The starting design was a nanobody (VHH) modelled against a VRR-NUC domain containing protein from an uncultured Caudovirales phage. Its CDR1 and CDR2 sat against a charged helix, while CDR3 reached toward a neighbouring strand. All structures and rankings here came from computation, and no affinity was measured.

Target sequence: MLESSFATQIEHLLDLFGWRWCHYQPAIRQSGTWATPLKGSRGLPDYTATRDGRLVFAEIKGDNGRLSRDQKDWLDLLENTAAEVYVWYPYDLERVKETLR

Starting nanobody: QVQLVESGGGSVQAGGSLRLSCAASGVTLSSYRVGWFRQAPGKQREFVAAISSYDDRIYYADSVKGRFTITRDNAKNTMYLQMDSLKPEDTAVYYCNARNYDAGLGNGKYWGQGTQVTVSS

In silico complex, binder last:
Amino acid sequence: MLESSFATQIEHLLDLFGWRWCHYQPAIRQSGTWATPLKGSRGLPDYTATRDGRLVFAEIKGDNGRLSRDQKDWLDLLENTAAEVYVWYPYDLERVKETLR
Amino acid sequence: QVQLVESGGGSVQAGGSLRLSCAASGVTLSSYRVGWFRQAPGKQREFVAAISSYDDRIYYADSVKGRFTITRDNAKNTMYLQMDSLKPEDTAVYYCNARNYDAGLGNGKYWGQGTQVTVSS
């Protein structure tokens, strides 16, 4: 499964279960170059979501996706907090439903 | 089947020391982020210490820096938490955990059953 198709499923679940969420993604600029619309440390997880006192950071990947070093650094530091930290692959979809329900 | 088993908990007077162990089976800890969390009754679980999965960087909560030391013995597939200069506020159930973020078959996060640490005045 492509990451973009999986992202659509995740966003549907976030909406369905009443989460306030944000998805950071690269965008192509008018110059034709890709740029991340964020400053600071690279590798922030794709999704930030909150509901009922829960704080979730989630990175999503397609079936063959890999984490970059910058992504691993963010995940390590976020894991040191009370926030819930996830890396989700398409095979995790049922677990994602239970987590977000 | 993956198991993490904590040991070494107990009761100690303030100022004392304990060493917690977390023995793993079903996973090779050298490829995991390993760590300790604790939870006191009626409080949220809080982070204590961790070793990163890919560069062995070590993290401590501010409340334990200088008093606690996390180590890993890859040959024994075991991690340790040496706790010195213990205070009553260190009283909690301590949980070891292992986390792998890489692609693969695992759910990626495992917890032990917990071991009680009680520090008396």
């Amino acid at each position: 499964m492509l990451e973009s198709s999986f992202a659509t499923q995740i966003e549907h679940l976030l909406d369905l279960f009443g989460w306030r969420w944000c998805h950071y993604q690269p965008a192509i600029r008018q110059s034709g170059t890709w740029a991340t619309p964020l400053k600071g440390s690279r590798g922030l997880p794709d999704y930030t979501a909150t509901r009922d006192g829960r704080l979730v950071f989630a990175e999503i990947k397609g079936d063959n996706g890999r984490l970059s070093r910058d992504q691993k650094d963010w995940l390590d530091l976020l894991e040191n907090t009370a926030a819930e930290v996830y890396v989700w692959y398409p095979y995790d979809l049922e677990r994602v439903k239970e987590t977000l329900r | 089947q993956v198991q993490l088993v904590e040991s070494g908990g107990g009761s100690v007077q303030a100022g004392g020391s304990l060493r917690l162990s977390c023995a793993a089976s079903g996973v090779t800890l050298s490829s995991y982020r390993v760590g300790w969390f604790r939870q006191a009754p009626g409080k949220q679980r809080e982070f204590v210490a961790a070793i990163s999965s890919y560069d062995d960087r070590i993290y401590y909560a501010d409340s334990v820096k200088g008093r606690f030391t996390i180590t890993r013995d890859n040959a024994k597939n075991t991690m340790y938490l040496q706790m010195d200069s213990l205070k009553p506020e260190d009283t909690a159930v301590y949980y070891c955990n292992a986390r792998n973020y890489d692609a693969g078959l695992g759910n990626g996060k495992y917890w032990g059953q917990g071991t009680q640490v009680t520090v008396s005045s």

Numbering runs sequentially along each chain, without an antibody scheme. The binder's Arg33, Ser52 and Tyr59 gathered around target Asp76, and its framework Phe47 rested on target Asn80. In CDR3, Arg99 and Lys109 paired with target Glu79, Asp102 paired with target Lys72, and Tyr101 lay between helix and strand. Each step mutated the binder and was compared with the template, meaning the best design so far.

Step 1 was p.Arg33Ser + p.Lys109Arg. Arg33, in CDR1, had salt-bridged target Asp76, hydrogen-bonded to its backbone and to Asn80, and packed on Glu79; Lys109 had salt-bridged Glu79. The variant ranked lower. Ser33 kept only a hydrogen bond to Asp76. Arg109 held target Glu79 and the Val85 backbone, but binder Arg99 lost both. Serine was probably too short to span the helix, and the two CDR3 arginines may have competed.

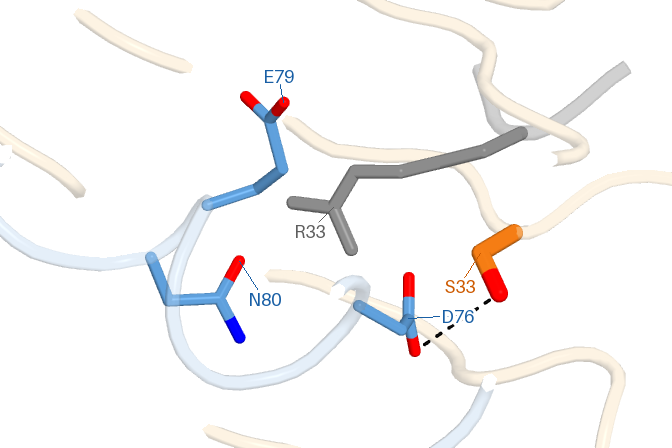
Mutation p.Arg33Ser beside target Asp76, Glu79 and Asn80, with the old side chain gray, the new one orange and target residues blue. Dashes in these pictures mark polar contacts in a single prediction; the description keeps to bonds found in a majority of the models.

Step 2, p.Ala103Asp + p.Asn107Gly, changed two CDR3 residues: Ala103 had rested on target Tyr89, and Asn107 had grazed Arg95. The ranking was essentially unchanged. Asp103 only brushed target Tyr91, and Gly107 stayed marginal, suggesting that neither original side chain contributed much.

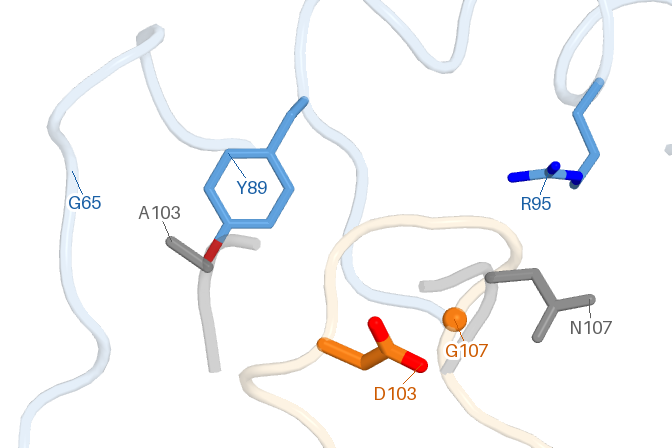
Mutations p.Ala103Asp + p.Asn107Gly near target Tyr89 and Arg95.

Step 3 combined p.Arg33Tyr + p.Tyr54Thr + p.Arg99Ser. Besides Arg33's hold on the helix, it concerned CDR2 Tyr54, which had packed on target Arg69 and Lys72 and hydrogen-bonded to Asp73, and Arg99, which had linked target Glu79 to the Val85 backbone. The design underperformed badly in silico, with no reliable pose. Removing two positive charges from an acidic surface was a plausible cause, though no mutation was isolated.

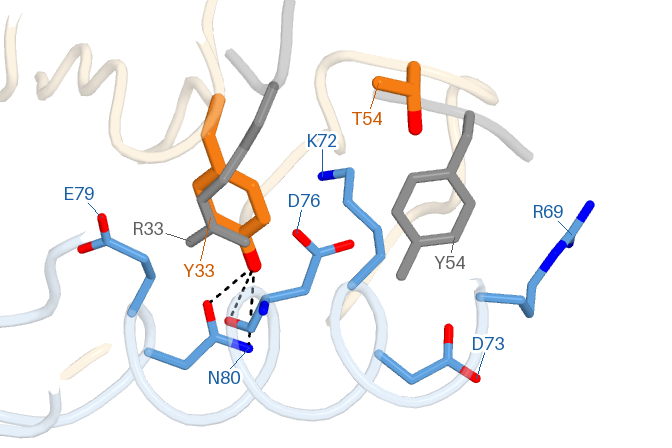
Mutations p.Arg33Tyr + p.Tyr54Thr with target Arg69, Lys72, Asp73, Asp76, Glu79 and Asn80.

In step 4, p.Ser52Ala + p.Asp102His + p.Ala103Val, the old residues had supplied, respectively, a hydrogen bond to target Asp76, a salt bridge to Lys72 and packing on Tyr89. The modelled interface deteriorated. Ala52 and Val103 barely reached their partners, and His102 had no stable contact. Alanine lacks a hydroxyl and histidine a negative charge, so two lost polar links likely explained the decline.

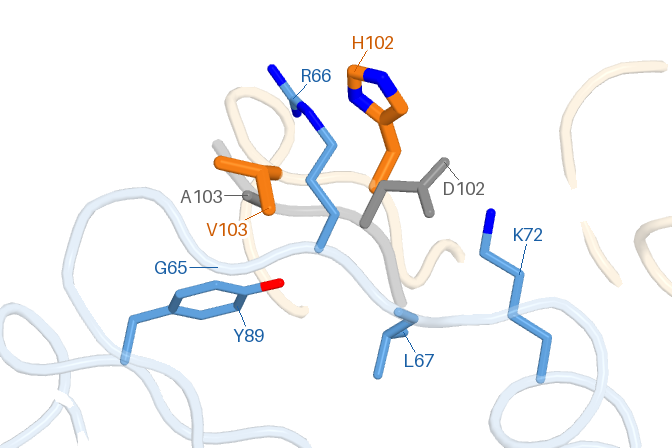
Mutations p.Asp102His + p.Ala103Val near target Leu67, Lys72 and Tyr89.

Step 5 introduced p.Arg33Pro + p.Ser53Pro. Arg33 had engaged target Asp76, Glu79 and Asn80, whereas Ser53, in CDR2, had only skimmed Asp76. The pair was predicted to impair binding severely, and no trustworthy pose emerged. Proline cannot replace arginine's hydrogen bonds, and its rigid backbone may have distorted either loop.

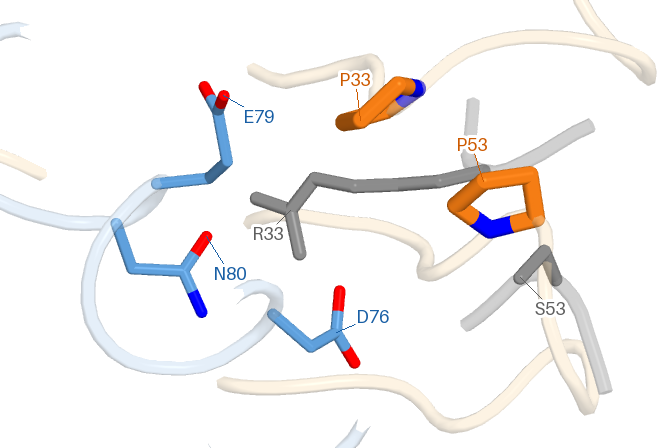
Mutations p.Arg33Pro + p.Ser53Pro beside target Asp76, Glu79 and Asn80.

Step 6 was p.Tyr101Val + p.Gly104Ile. Tyr101 had packed on target Leu67, Leu75 and Val87, hydrogen-bonding to Glu79 and the Leu75 backbone; Gly104 had grazed Tyr91. This design ranked lower. Val101 kept target Leu67 and Val87 and gained a backbone bond to Tyr89, but lost Leu75 and Glu79. Ile104 found no lasting partner. Valine probably underfilled the hydrophobic patch.

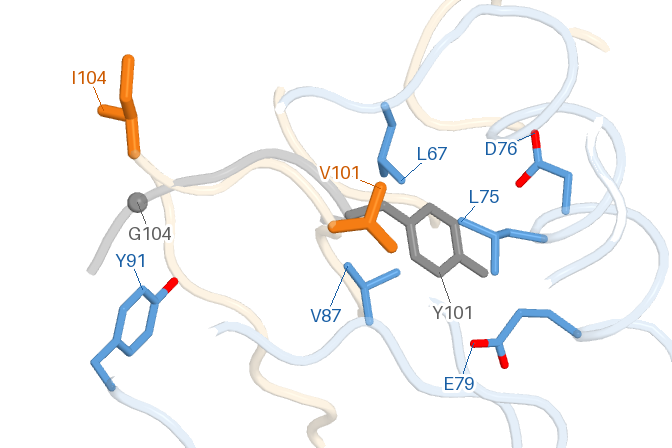
Mutations p.Tyr101Val + p.Gly104Ile with target Leu67, Leu75, Glu79, Val87 and Tyr91.

Step 7, p.Arg33Tyr + p.Tyr54Gln, replaced the arginine spanning target Asp76 to Asn80 and the tyrosine covering Arg69, Lys72 and Asp73. In silico it performed about as well as the template. Tyr33 packed on target Asp76 and Glu79 and hydrogen-bonded to Asn80, Gln54 preserved its predecessor's partners, and binder Ser53 gained bonds to Asp76. The salt bridge from position 33 thus appeared replaceable, and Tyr33 alone seemed unlikely to explain step 3.

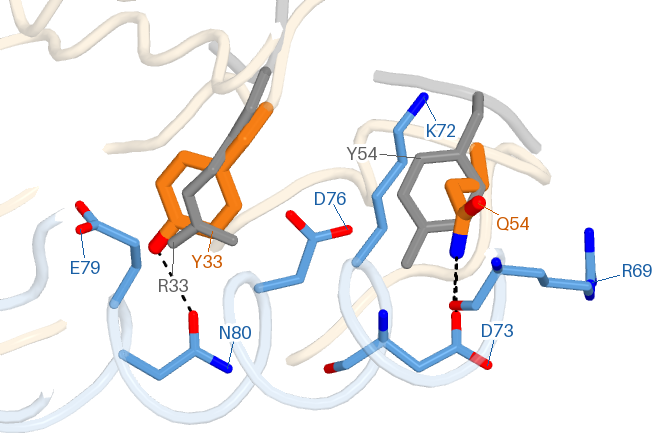
Mutations p.Arg33Tyr + p.Tyr54Gln along target Arg69, Lys72, Asp73, Asp76, Glu79 and Asn80.

Step 8 made p.Ala103Thr + p.Asn107Gln, at sites that had lain on target Tyr89 and near Arg95. The modelled interface held level. Thr103 brushed target Tyr89 and Tyr91, while Gln107 hydrogen-bonded to the Val87 backbone. One gain may have offset one loss at these tolerant positions.

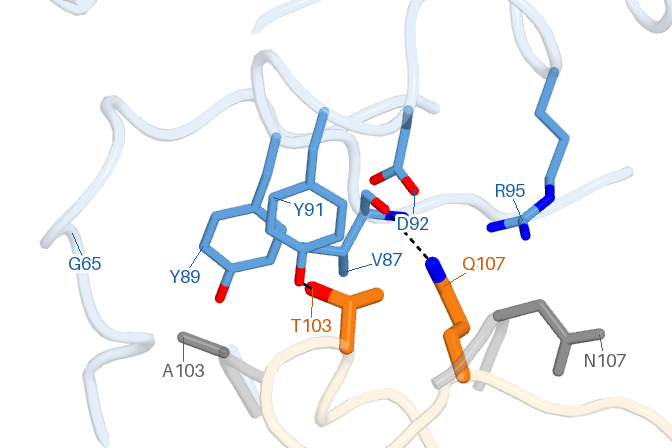
Mutations p.Ala103Thr + p.Asn107Gln near target Val87, Tyr89, Tyr91 and Arg95.

Step 9, p.Arg33His + p.Ser52Arg, altered two residues that had both hydrogen-bonded to target Asp76. The variant ranked far lower and could not be placed with confidence. Although arginine complements aspartate, it may have been too bulky for the serine's site, while histidine shortened the reach from position 33.

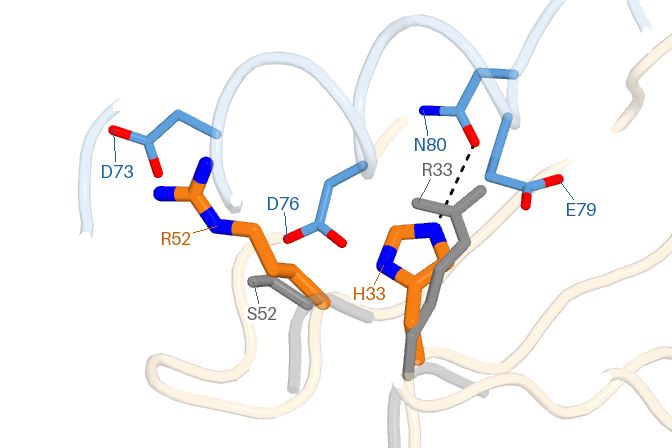
Mutations p.Arg33His + p.Ser52Arg beside target Asp73, Asp76, Glu79 and Asn80.

Step 10 brought p.Tyr101Met + p.Asp102Ile + p.Leu105Arg into CDR3. Tyr101 had covered the target's hydrophobic patch, Asp102 had paired with Lys72, and Leu105 had scarcely met Tyr91. The combination was predicted to impair binding. Met101 packed only on target Leu75, Ile102 had no persistent contact, and Arg105 remained peripheral. Reduced packing and the missing salt bridge probably both mattered.

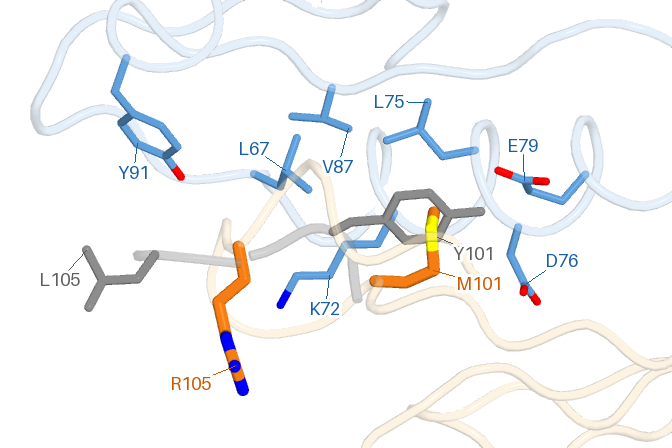
Mutations p.Tyr101Met + p.Leu105Arg with target Leu67, Leu75, Val87 and Tyr91.

Step 11 was p.Tyr59Trp + p.Leu105Pro. Tyr59, in CDR2, had packed on target Asp76 and Leu77, and Leu105 had grazed Tyr91. The ranking hardly moved. Trp59 kept the same partners, and Pro105 rested on target Arg95. Either aromatic ring apparently sufficed at position 59.

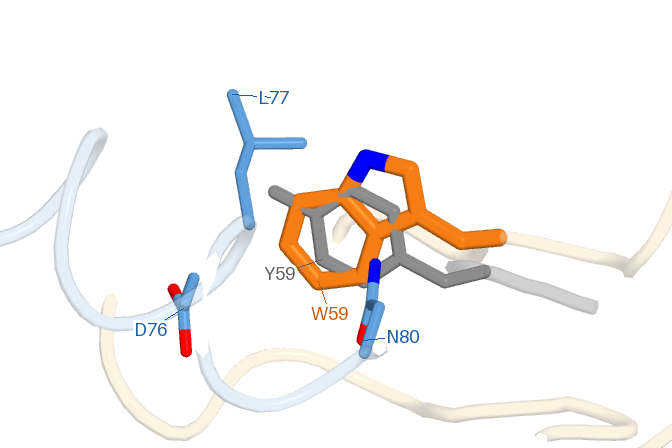
Mutation p.Tyr59Trp beside target Asp76, Leu77 and Asn80.

Step 12 combined p.Arg33Ala + p.Asp55Gln + p.Arg99Val. The arginines had salt-bridged target Asp76 and Glu79; Asp55, in CDR2, had paired with Arg69 but sat near the like-charged Asp73. The modelled interface deteriorated sharply, leaving no dependable pose. As in step 3, losing both arginines was the likely reason.

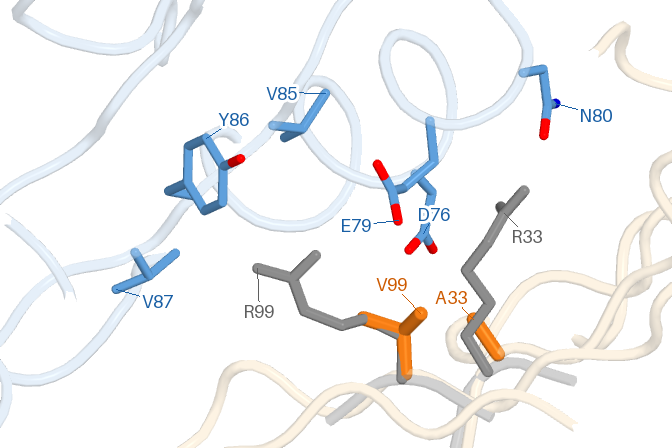
Mutations p.Arg33Ala + p.Arg99Val with target Asp76, Glu79, Asn80 and Val85.

Step 13, p.Leu105Asp + p.Gly106Ser, changed a leucine that had only skimmed target Tyr91 and a glycine with no stable contact. The design outperformed the starting nanobody in silico and became the template. Asp105 packed on target Tyr86, Trp88 and Arg95, made a backbone-to-backbone hydrogen bond with Val87, and bonded through its backbone to Asp92. Ser106 also bonded to Asp92. A loose stretch of CDR3 had apparently settled against the strand, outweighing the links that binder Tyr101 and Lys109 lost to Glu79.

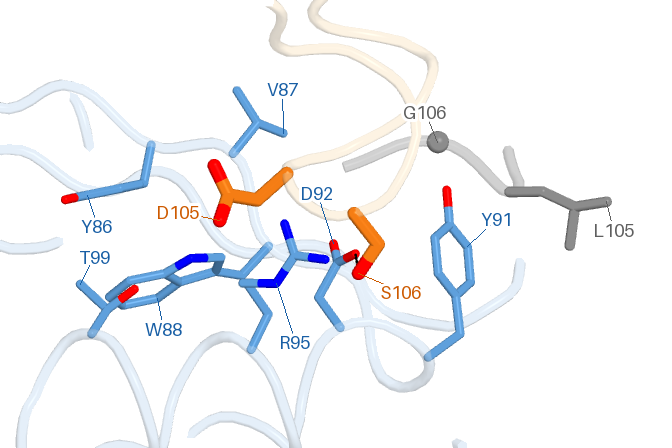
Mutations p.Leu105Asp + p.Gly106Ser near target Tyr86, Val87, Trp88, Asp92 and Arg95, with the old binder laid onto the new pose.

Step 14 applied p.Tyr54Glu + p.Tyr101Ser. Tyr54 had contacted target Arg69, Lys72 and Asp73; in this template Tyr101 had packed on Leu75, Asp76 and Val87, hydrogen-bonding to the first two. The variant ranked lower. Glu54 gained a salt bridge to target Arg69, but Ser101 touched only Lys72, and two CDR3 backbone bonds disappeared. The new charge pair probably could not repay the vacated hydrophobic patch.

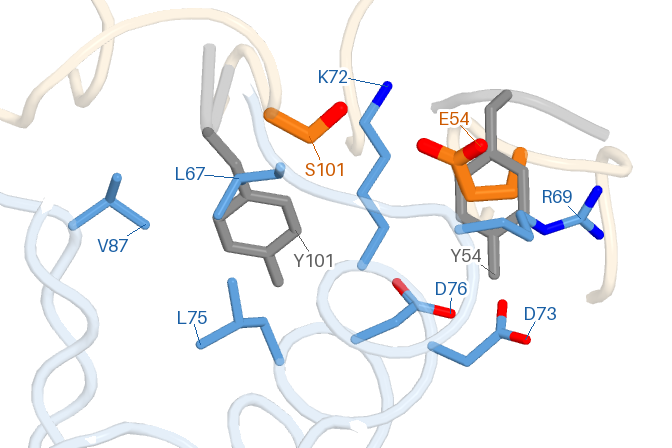
Mutations p.Tyr54Glu + p.Tyr101Ser with target Arg69, Lys72, Leu75, Asp76 and Val87.

Step 15 was p.Ser53Tyr + p.Tyr101Phe + p.Ala103Leu. Ser53 had lacked a steady partner, Tyr101 had lain on target Leu75, Asp76 and Val87, and Ala103 had bonded through its backbone to Tyr91. The modelled interface improved, and all three mutations were carried forward. Phe101 packed on target Leu75, Asp76, Glu79 and Val87, Leu103 kept the backbone bond, and Tyr53 grazed Lys72. Binder Tyr59 gained a hydrogen bond to Asp76. Position 101 seemed to need its ring more than its hydroxyl, although the gain could not be assigned to one mutation.

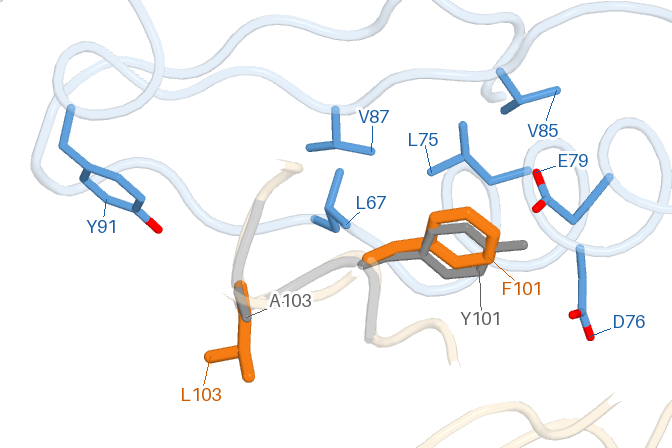
Mutations p.Tyr101Phe + p.Ala103Leu with target Leu75, Asp76, Glu79, Val87 and Tyr91.

Step 16 made p.Tyr54Val + p.Asp55Asn. Tyr54 had spread over target Arg69, Lys72, Asp73 and Asp76; Asp55 had salt-bridged Arg69 while lying close to both aspartates. The pair was predicted to improve binding and entered the template. Val54 packed on target Lys72 and Asp76, and Asn55 hydrogen-bonded to Asp76. Contacts were fewer, but exchanging charge repulsion for a neutral hydrogen-bond donor plausibly outweighed that loss.

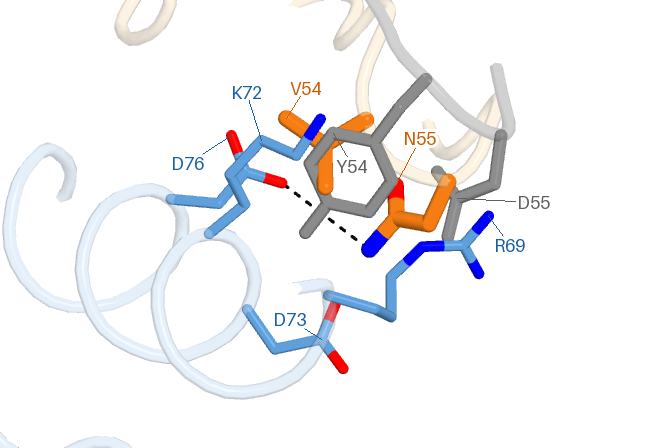
Mutations p.Tyr54Val + p.Asp55Asn beside target Arg69, Lys72, Asp73 and Asp76.

Step 17 combined p.Asn55His + p.Arg99Thr + p.Gly104Ser. Asn55 had bonded to target Asp76, Arg99 had held Glu79 and the Val85 backbone, and Gly104 had lightly touched Val87, Tyr89, Tyr91 and Asp92. The design underperformed by a wide margin in silico. His55 bonded to target Asp73 instead, and Ser104 engaged Tyr89 and Asp92, but Thr99 hardly reached Glu79. Binder residues 102, 103 and 105 each lost a hydrogen bond. Losing Arg99 was the leading suspect, though a side chain at 104 may also have displaced the loop.

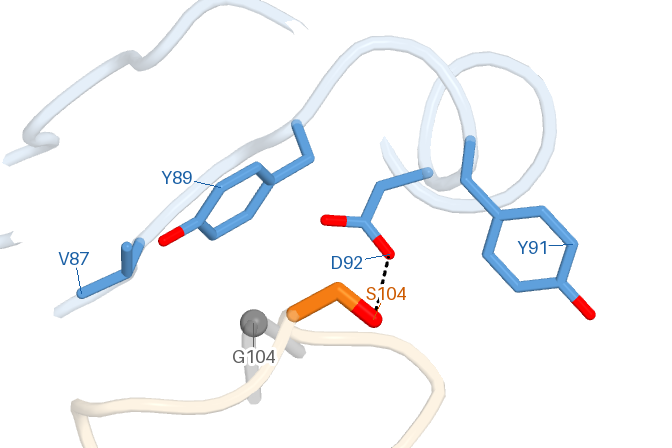
Mutation p.Gly104Ser near target Val87, Tyr89, Tyr91 and Asp92.

The best design overall came from step 16. It ranked far higher than the start, had a confidently predicted interface, and carried p.Ser53Tyr + p.Tyr54Val + p.Asp55Asn + p.Tyr101Phe + p.Ala103Leu + p.Leu105Asp + p.Gly106Ser.

Final nanobody: QVQLVESGGGSVQAGGSLRLSCAASGVTLSSYRVGWFRQAPGKQREFVAAISYVNDRIYYADSVKGRFTITRDNAKNTMYLQMDSLKPEDTAVYYCNARNFDLGDSNGKYWGQGTQVTVSS

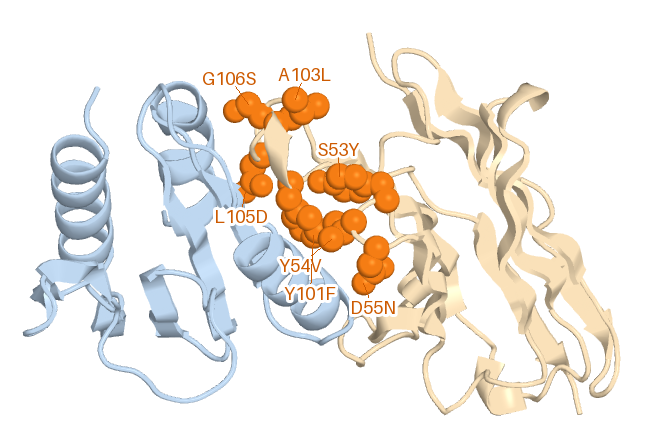
The whole final complex, with the target pale blue, the binder pale orange and side chains differing from the start as orange spheres.

Along the target's helix, the predictions favored hydrogen-bond donors around Asp76, Glu79 and Asn80. The binder supplied a long side chain at 33 (arginine, with tyrosine tolerated in one pairing), a small hydroxyl at 52, a neutral asparagine at 55 beside Val54, and an aromatic ring at 59. They also favored Arg99 against target Glu79 and Asp102 against target Lys72. Toward the strand, they favored an aromatic residue at binder position 101 over target Leu75 and Val87, with binder Asp105 and Ser106 fastening CDR3 to target Val87, Trp88 and Asp92.

The predictions disfavored short residues at binder position 33, nonaromatic ones at 101, and replacement of Ser52, Arg99, Asp102 or Gly104; an acidic residue at 55 also seemed best avoided. Because mutations always came in groups, these preferences remained inferences, the most consistent warning being that every design lacking Arg99 ranked far lower.